A binder at this site had to cover exposed phenylalanines and small glycine and alanine residues while also accommodating nearby glutamates and lysines, which are costly to bury without a partner. The target was a cell wall-active antibiotics response LiaF-like C-terminal domain-containing protein from Bacillota, possibly a single domain of it, and the binder was a nanobody. Every structure and outcome here came from prediction, with no binding measured.

Target sequence: MKKGKIIGVAGLAALAGSGYAAYKTMTKVKVLKATYDQVIAFNGSEKKYETFEGDSYAAVFAGVEIDLSEAEMVGDSASLRIYAEFAGVEITVPKDWNVKVDGIADKAGVSNQVDYRPDDTTSKRLTIDYNIKFAGLEIKRVDEEDTIEVEIEDEPSFGDPEIKESDAPAES

Starting nanobody: EVQLVESGGGQVETGGSLRLSCQASGSISGLLLVAWFRQRPGKEREFVATINRVGDTLTYGSSVKGRFTISRDNAKSTVYLQMNSLKPEDTAVYYCYAIKRARVSWGQGTQVTVSS

In silico complex, binder last:
Amino acid sequence: MKKGKIIGVAGLAALAGSGYAAYKTMTKVKVLKATYDQVIAFNGSEKKYETFEGDSYAAVFAGVEIDLSEAEMVGDSASLRIYAEFAGVEITVPKDWNVKVDGIADKAGVSNQVDYRPDDTTSKRLTIDYNIKFAGLEIKRVDEEDTIEVEIEDEPSFGDPEIKESDAPAES
Amino acid sequence: EVQLVESGGGQVETGGSLRLSCQASGSISGLLLVAWFRQRPGKEREFVATINRVGDTLTYGSSVKGRFTISRDNAKSTVYLQMNSLKPEDTAVYYCYAIKRARVSWGQGTQVTVSS
Repeated sequence: MKKGKIIGVAGLAALAGSGYAAYKTMTKVKVLKATYDQVIAFNGSEKKYETFEGDSYAAVFAGVEIDLSEAEMVGDSASLRIYAEFAGVEITVPKDWNVKVDGIADKAGVSNQVDYRPDDTTSKRLTIDYNIKFAGLEIKRVDEEDTIEVEIEDEPSFGDPEIKESDAPAES
Repeated sequence: EVQLVESGGGQVETGGSLRLSCQASGSISGLLLVAWFRQRPGKEREFVATINRVGDTLTYGSSVKGRFTISRDNAKSTVYLQMNSLKPEDTAVYYCYAIKRARVSWGQGTQVTVSS
């Protein structure tokens, strides 16, 4: 019985027509599994940590959320390594961790919304090292809403022509 | 899961222009990455262009750099691919690809045909 062979088999034909690309990607995934503990390909991953002692992620054609917002770090420092290709990675860190972010971005965007405090020797220290290409990486603190949700409600929409500066600060 | 709907494909003469649209369900302000891929008849799917969430990183495949421009309009929940100076080799099905949080999405594609 030919199931899925109705003319709606464009997906099967697309897989056959692009078998080399899928094969090349799966070969790369096998190599990445030798170097990274969390390897996500053609899928998504959401992981929220209760404790954190370090981890490493490779994402290929994948979306990844790494939620450290409520995590307790084991020891004084930990590392997080990120590889991403045609992927999106979002990392949320606790407000009190001292986070150093470094790495290589090739044809990729990194939005790092956390400050590194090199003189702070008392806070838990997280080092995030990335190697990403054709990818987006975002690093933010658990309580930073000053960029995303607030932007939607703070956007001055609906035209400038009726600019009513009635709430312009009265001159002091 | 974000749903993606491509539009703007069609037939155009060599040297012409087309603007593809990828409209996402819901807001695109949370899309970490949006990319365009294309698949020519009998060829593997190939990368065309990407734009990251903040819009400060735009990348292009070597065969389209200088002729294609990717952009986004958050108010319309849409990502565009402006294709100029089209060549017959640009004939393909163009796919939108997006990543939001931990979910990836592909559109169903839109056909672009460039005639000699």

Numbering runs sequentially along each chain rather than following an antibody scheme. All mutations were in the binder.

## Variant 1: G30S and L32Q

With G30S and L32Q in CDR1, the design ranked higher than the start. Position 30 had no steady contact either way, and Gln32 gave up the leucine's packing on target Gly88. The pose shifted: binder Leu33 and Phe37 gained target Phe61 and Phe42, respectively, and binder Arg45 formed a backbone hydrogen bond with target Ser18, while some contacts with target Phe86 and Ala87 disappeared. The benefit may have come from this repositioning. Both mutations were carried forward.

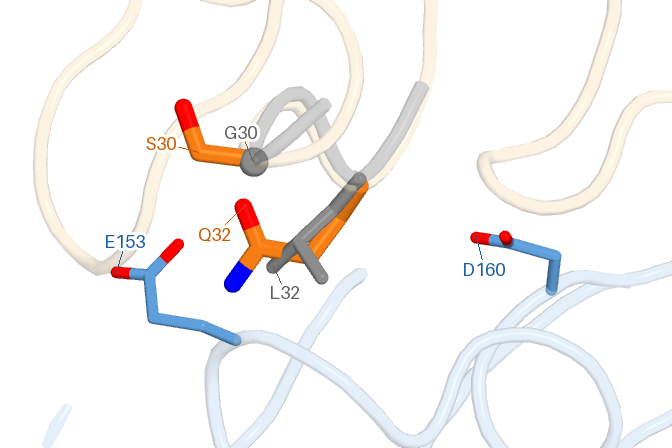
G30S and L32Q near target Glu153 and Asp160, with the old binder laid onto the new pose, old side chains gray, new ones orange and target residues blue. Each close-up shows one of several predicted models, with close polar atoms joined by dashes; only those that persist from model to model count as bonds in the text.

## Variant 2: A35N and Y97F

Combining A35N in CDR1 with Y97F in CDR3 ranked far lower than the best design so far and gave no reliable pose. Ala35 had grazed target Phe61, while Tyr97 had packed against target Phe42 and Phe61 and hydrogen-bonded to the latter's backbone. Losing the hydroxyl, or putting a polar amide beside Phe61, could have been responsible.

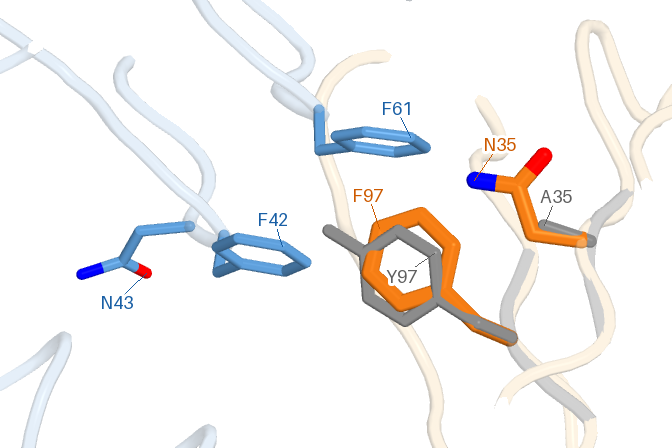
A35N and Y97F laid onto the earlier pose, with target Phe42, Asn43 and Phe61.

## Variant 3: T50N and T59A

The CDR2 pair T50N and T59A ranked far lower. The binder adopted a different pose, in which Asn50 only brushed target Phe134, whereas Thr50 had rested on target Phe61. Ala59 packed on target Lys107 and Phe134, improving on the threonine's faint contact with Phe134, but apparently without compensating.

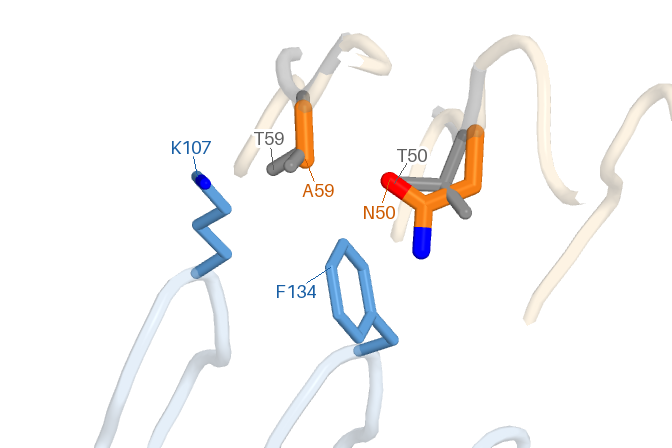
T50N and T59A with target Lys107 and Phe134, the old binder laid onto the new pose.

## Variant 4: L33Y and Y97L

L33Y in CDR1 together with Y97L was expected to give a much weaker binder. The model could not place it confidently. Leu33 had lain against target Phe61 and Phe86, where tyrosine may have been too bulky, and leucine at 97 offered neither a ring nor a hydroxyl.

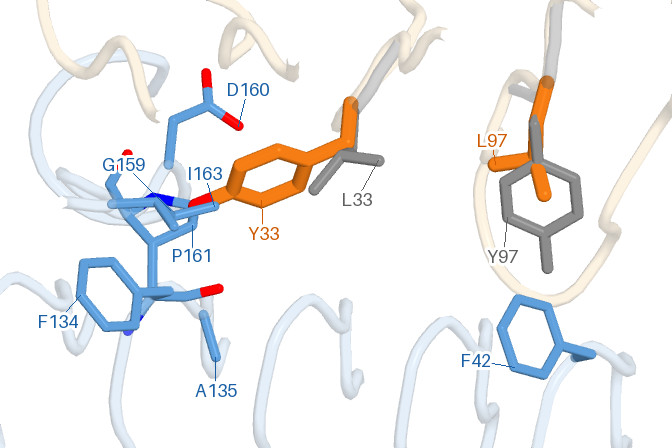
L33Y and Y97L laid onto the earlier pose, with target residues including Phe42, Phe134 and Ala135.

## Variant 5: L33I and N52Y

Pairing L33I with N52Y in CDR2 ranked far lower. In a shifted pose, Ile33 met target Ala87 and Ala135 instead of Phe61 and Phe86. Tyr52, replacing an asparagine without steady contacts, packed on target Phe134 and hydrogen-bonded to the Lys107 backbone. Framework contacts with target Ser18 and Gly19 were lost. Leucine's shape may have mattered as much as its hydrophobicity.

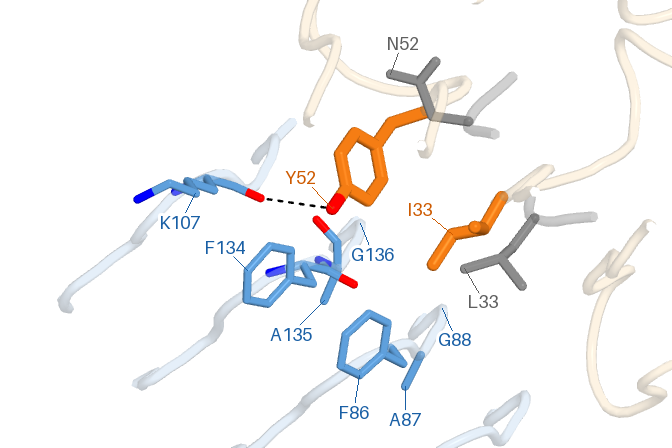
L33I and N52Y with target residues including Phe86, Ala87, Lys107 and Phe134.

## Variant 6: L33Q and R101K

The design carrying L33Q and the CDR3 mutation R101K ranked far lower. No dependable pose emerged. Glutamine put a polar group where leucine had touched two aromatic rings. Arg101 had formed salt bridges with target Glu65 and Glu90, despite the like charge of nearby Lys140, and lysine may have been less able to span both acids.

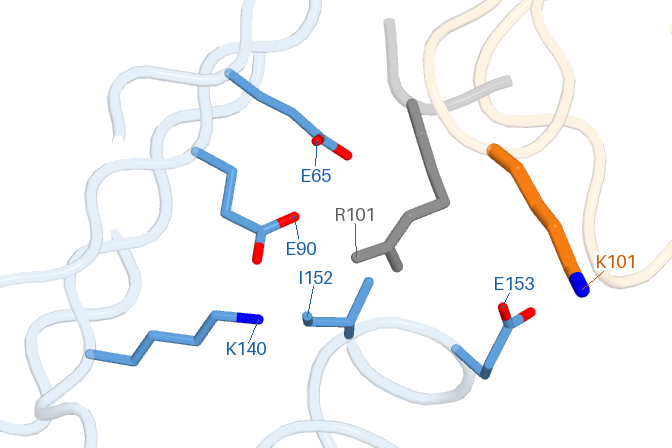
R101K laid onto the earlier pose, with target Glu65, Glu90 and Lys140.

## Variant 7: T57A and Y97N

A much weaker binder was predicted for T57A in CDR2 plus Y97N. The pose was unresolved. Thr57 had made no steady contact, so the likelier cause was exchanging the ring that lay on target Phe42 and Phe61 for a short amide.

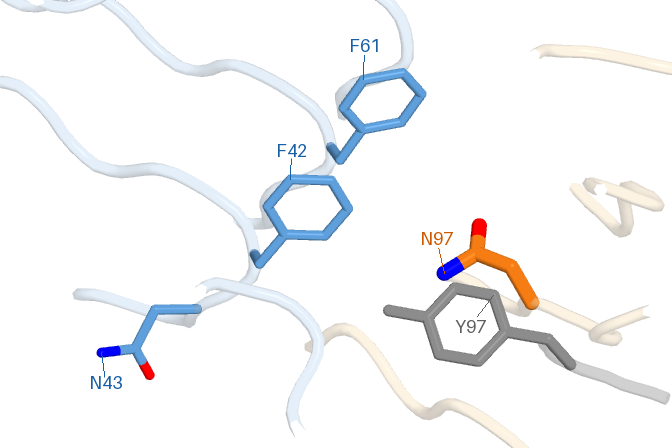
Y97N with target Phe42, Asn43 and Phe61.

## Variant 8: S29R and R101Y

S29R in CDR1 with R101Y ranked far lower. Arg29 just reached target Glu155, where serine had had no steady partner. Tyr101 packed on target Glu65 and Phe158 but could not form the salt bridges, a plausible cost. The pose also shifted, breaking binder Arg45's backbone bonds to target Ser18 and Gly19.

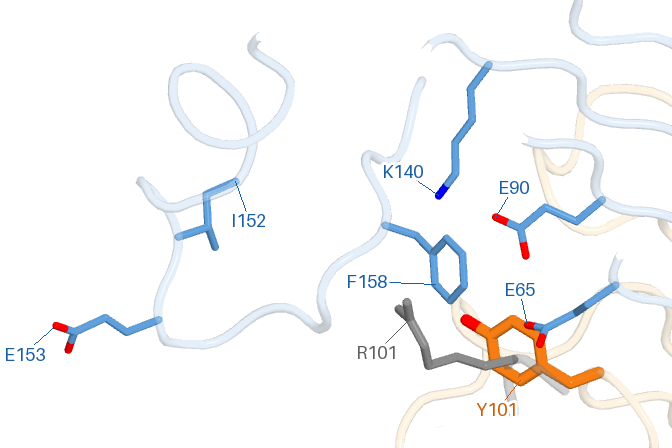
R101Y with target residues including Glu65, Glu90 and Phe158.

## Variant 9: T57K and Y97K

Lysines introduced by T57K and Y97K sent the design far down the ranking. Its placement was uncertain. Position 57 had lacked a steady partner, whereas a charge at 97 probably suited target Phe42 and Phe61 poorly.

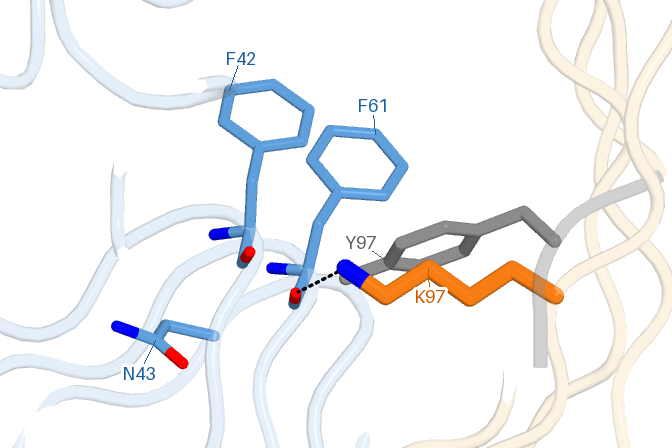
Y97K with target Phe42, Asn43 and Phe61.

## Variant 10: L31F and A102S

L31F in CDR1 and A102S in CDR3 produced a design expected to be a stronger binder. Neither residue at 31 held a steady contact. Ser102 kept alanine's packing on target Glu65 and added hydrogen bonds to it through both backbone and side chain, a plausible source of the gain. As the pose shifted, binder Thr59 settled against target Phe134, and the framework contacts with target Ser18 and Gly19 fell away, suggesting they were dispensable. This became the best design so far, with both mutations kept.

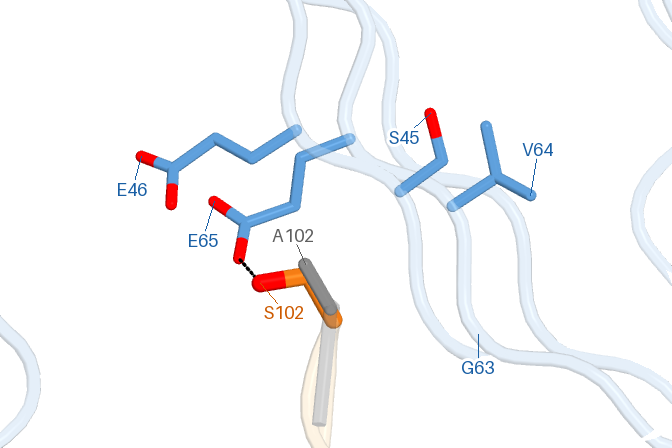
A102S with target residues including Glu46 and Glu65, the old binder laid onto the new pose.

## Variant 11: S102A and V104T

The reversion S102A, alongside V104T in CDR3, ranked lower than the new best. The pose shifted, and Ala102 packed on target Glu46 and Glu65 without the hydrogen bonds. Thr104 touched target Asn43 as valine had. This supported a role for the serine hydroxyl, though it did not isolate it.

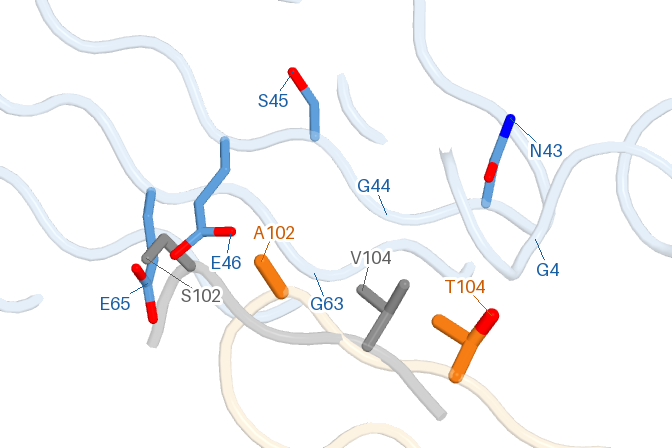
S102A and V104T with target residues including Asn43, Glu46 and Glu65.

## Variant 12: I99K and R101G

Two CDR3 mutations, I99K and R101G, ranked far lower together. The model found no convincing pose. Lysine brought charge to where Ile99 had packed on target Phe61 and Ala62, and glycine removed the side chain that paired with target Glu65 and Glu90.

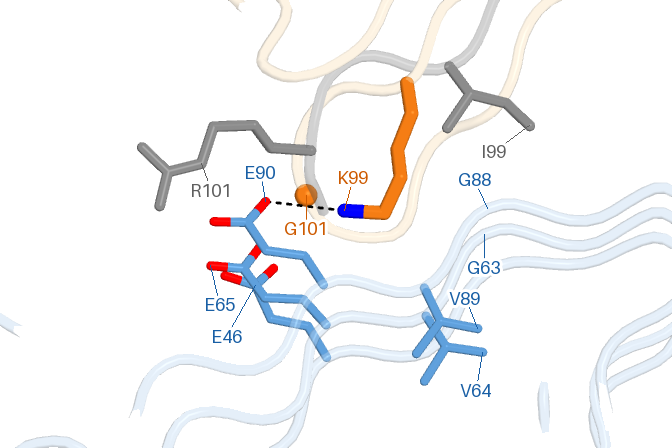
I99K and R101G with target residues including Gly63, Glu65 and Glu90.

## Variant 13: R53Y and S102K

R53Y in CDR2 with S102K was expected to bind much more weakly. Position 53 had no steady contact before or after. Lys102 gained a salt bridge with target Glu46 and still packed on Glu65, but lost serine's hydrogen bonds. In the shifted pose, binder Arg101 no longer packed on Glu65, so the long lysine may have disturbed its neighbor.

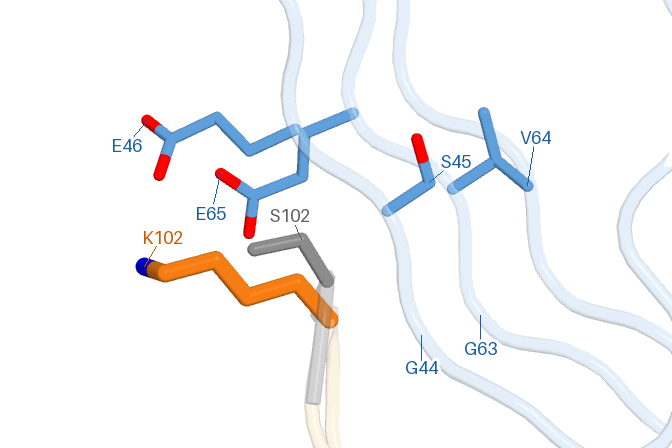
S102K with target residues including Glu46 and Glu65.

## Variant 14: S27K and R101Y

Combining S27K in CDR1 with R101Y ranked far lower. Position 27 stayed without steady contacts. In a different pose, Tyr101 merely skimmed the target around Glu65 and Glu90, again pointing to the lost salt bridges.

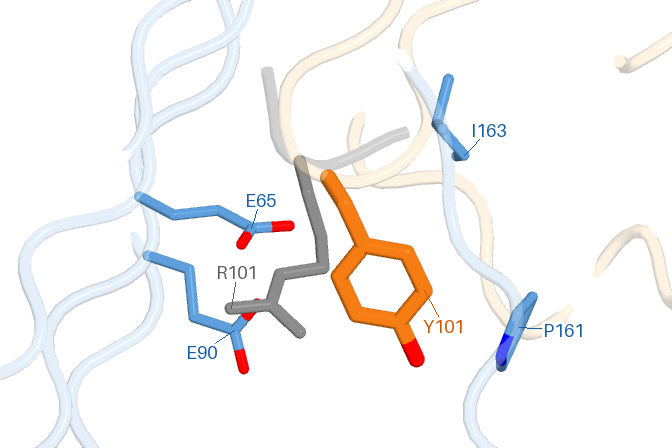
R101Y with target Glu65, Glu90, Pro161 and Ile163, the old binder laid onto the new pose.

## Variant 15: S27Q and R101G

S27Q with R101G ranked lower. Gln27, like serine, found no steady partner, and in a different pose Gly101 only grazed target Gly63, Val64 and Glu65. The drop was smaller than in variant 12, suggesting that I99K had added to the damage there.

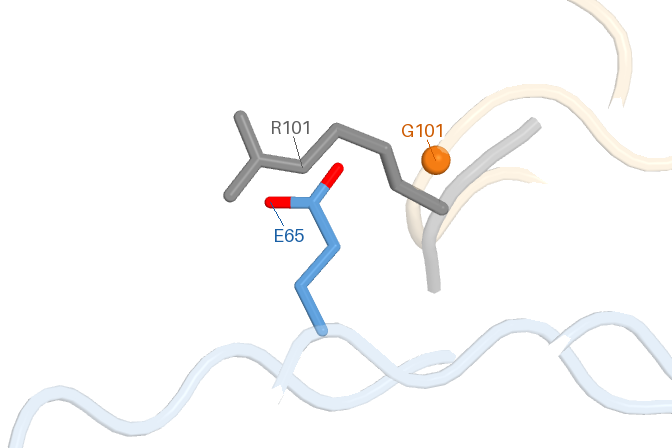
R101G with target Glu65, the old binder laid onto the new pose.

## Final design

Variant 10 was the best overall, carrying G30S, L31F, L32Q and A102S. It ranked far higher than the start, and its predicted interface was confident.

Final sequence: EVQLVESGGGQVETGGSLRLSCQASGSISSFQLVAWFRQRPGKEREFVATINRVGDTLTYGSSVKGRFTISRDNAKSTVYLQMNSLKPEDTAVYYCYAIKRSRVSWGQGTQVTVSS

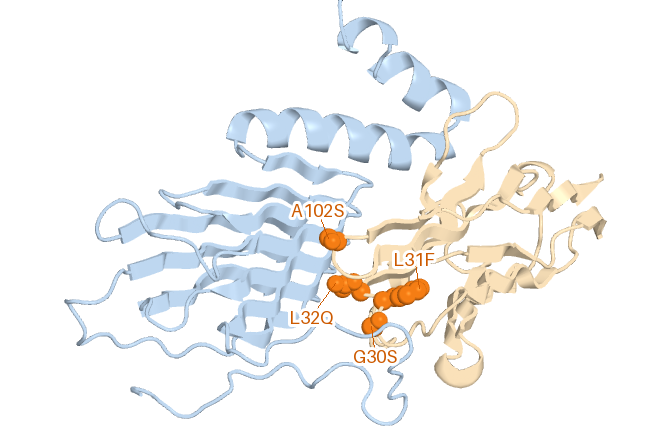
The final complex, with the target pale blue, the binder pale orange and side chains that differ from the start as orange spheres.

The predictions favored close, uncharged packing over the target's phenylalanines. Binder Tyr97 covered Phe42 and Phe61 and bonded to the Phe61 backbone, while Leu33 and Thr50 met Phe61 and Phe86, and Ile99 met Phe61 and Ala62. Framework Phe37, Phe47 and Trp106 completed this patch, with Thr57 and Thr59 on target Phe134. At the acidic edge, the preferred arrangement was binder Arg101 bridging target Glu65 and Glu90, beside a small hydrogen-bonding Ser102.

Since mutations came in pairs, individual preferences remained inferences. The predictions argued against replacing Leu33, Tyr97 or Arg101, even conservatively, against charged or amide side chains facing Phe61, and against a long lysine at 102.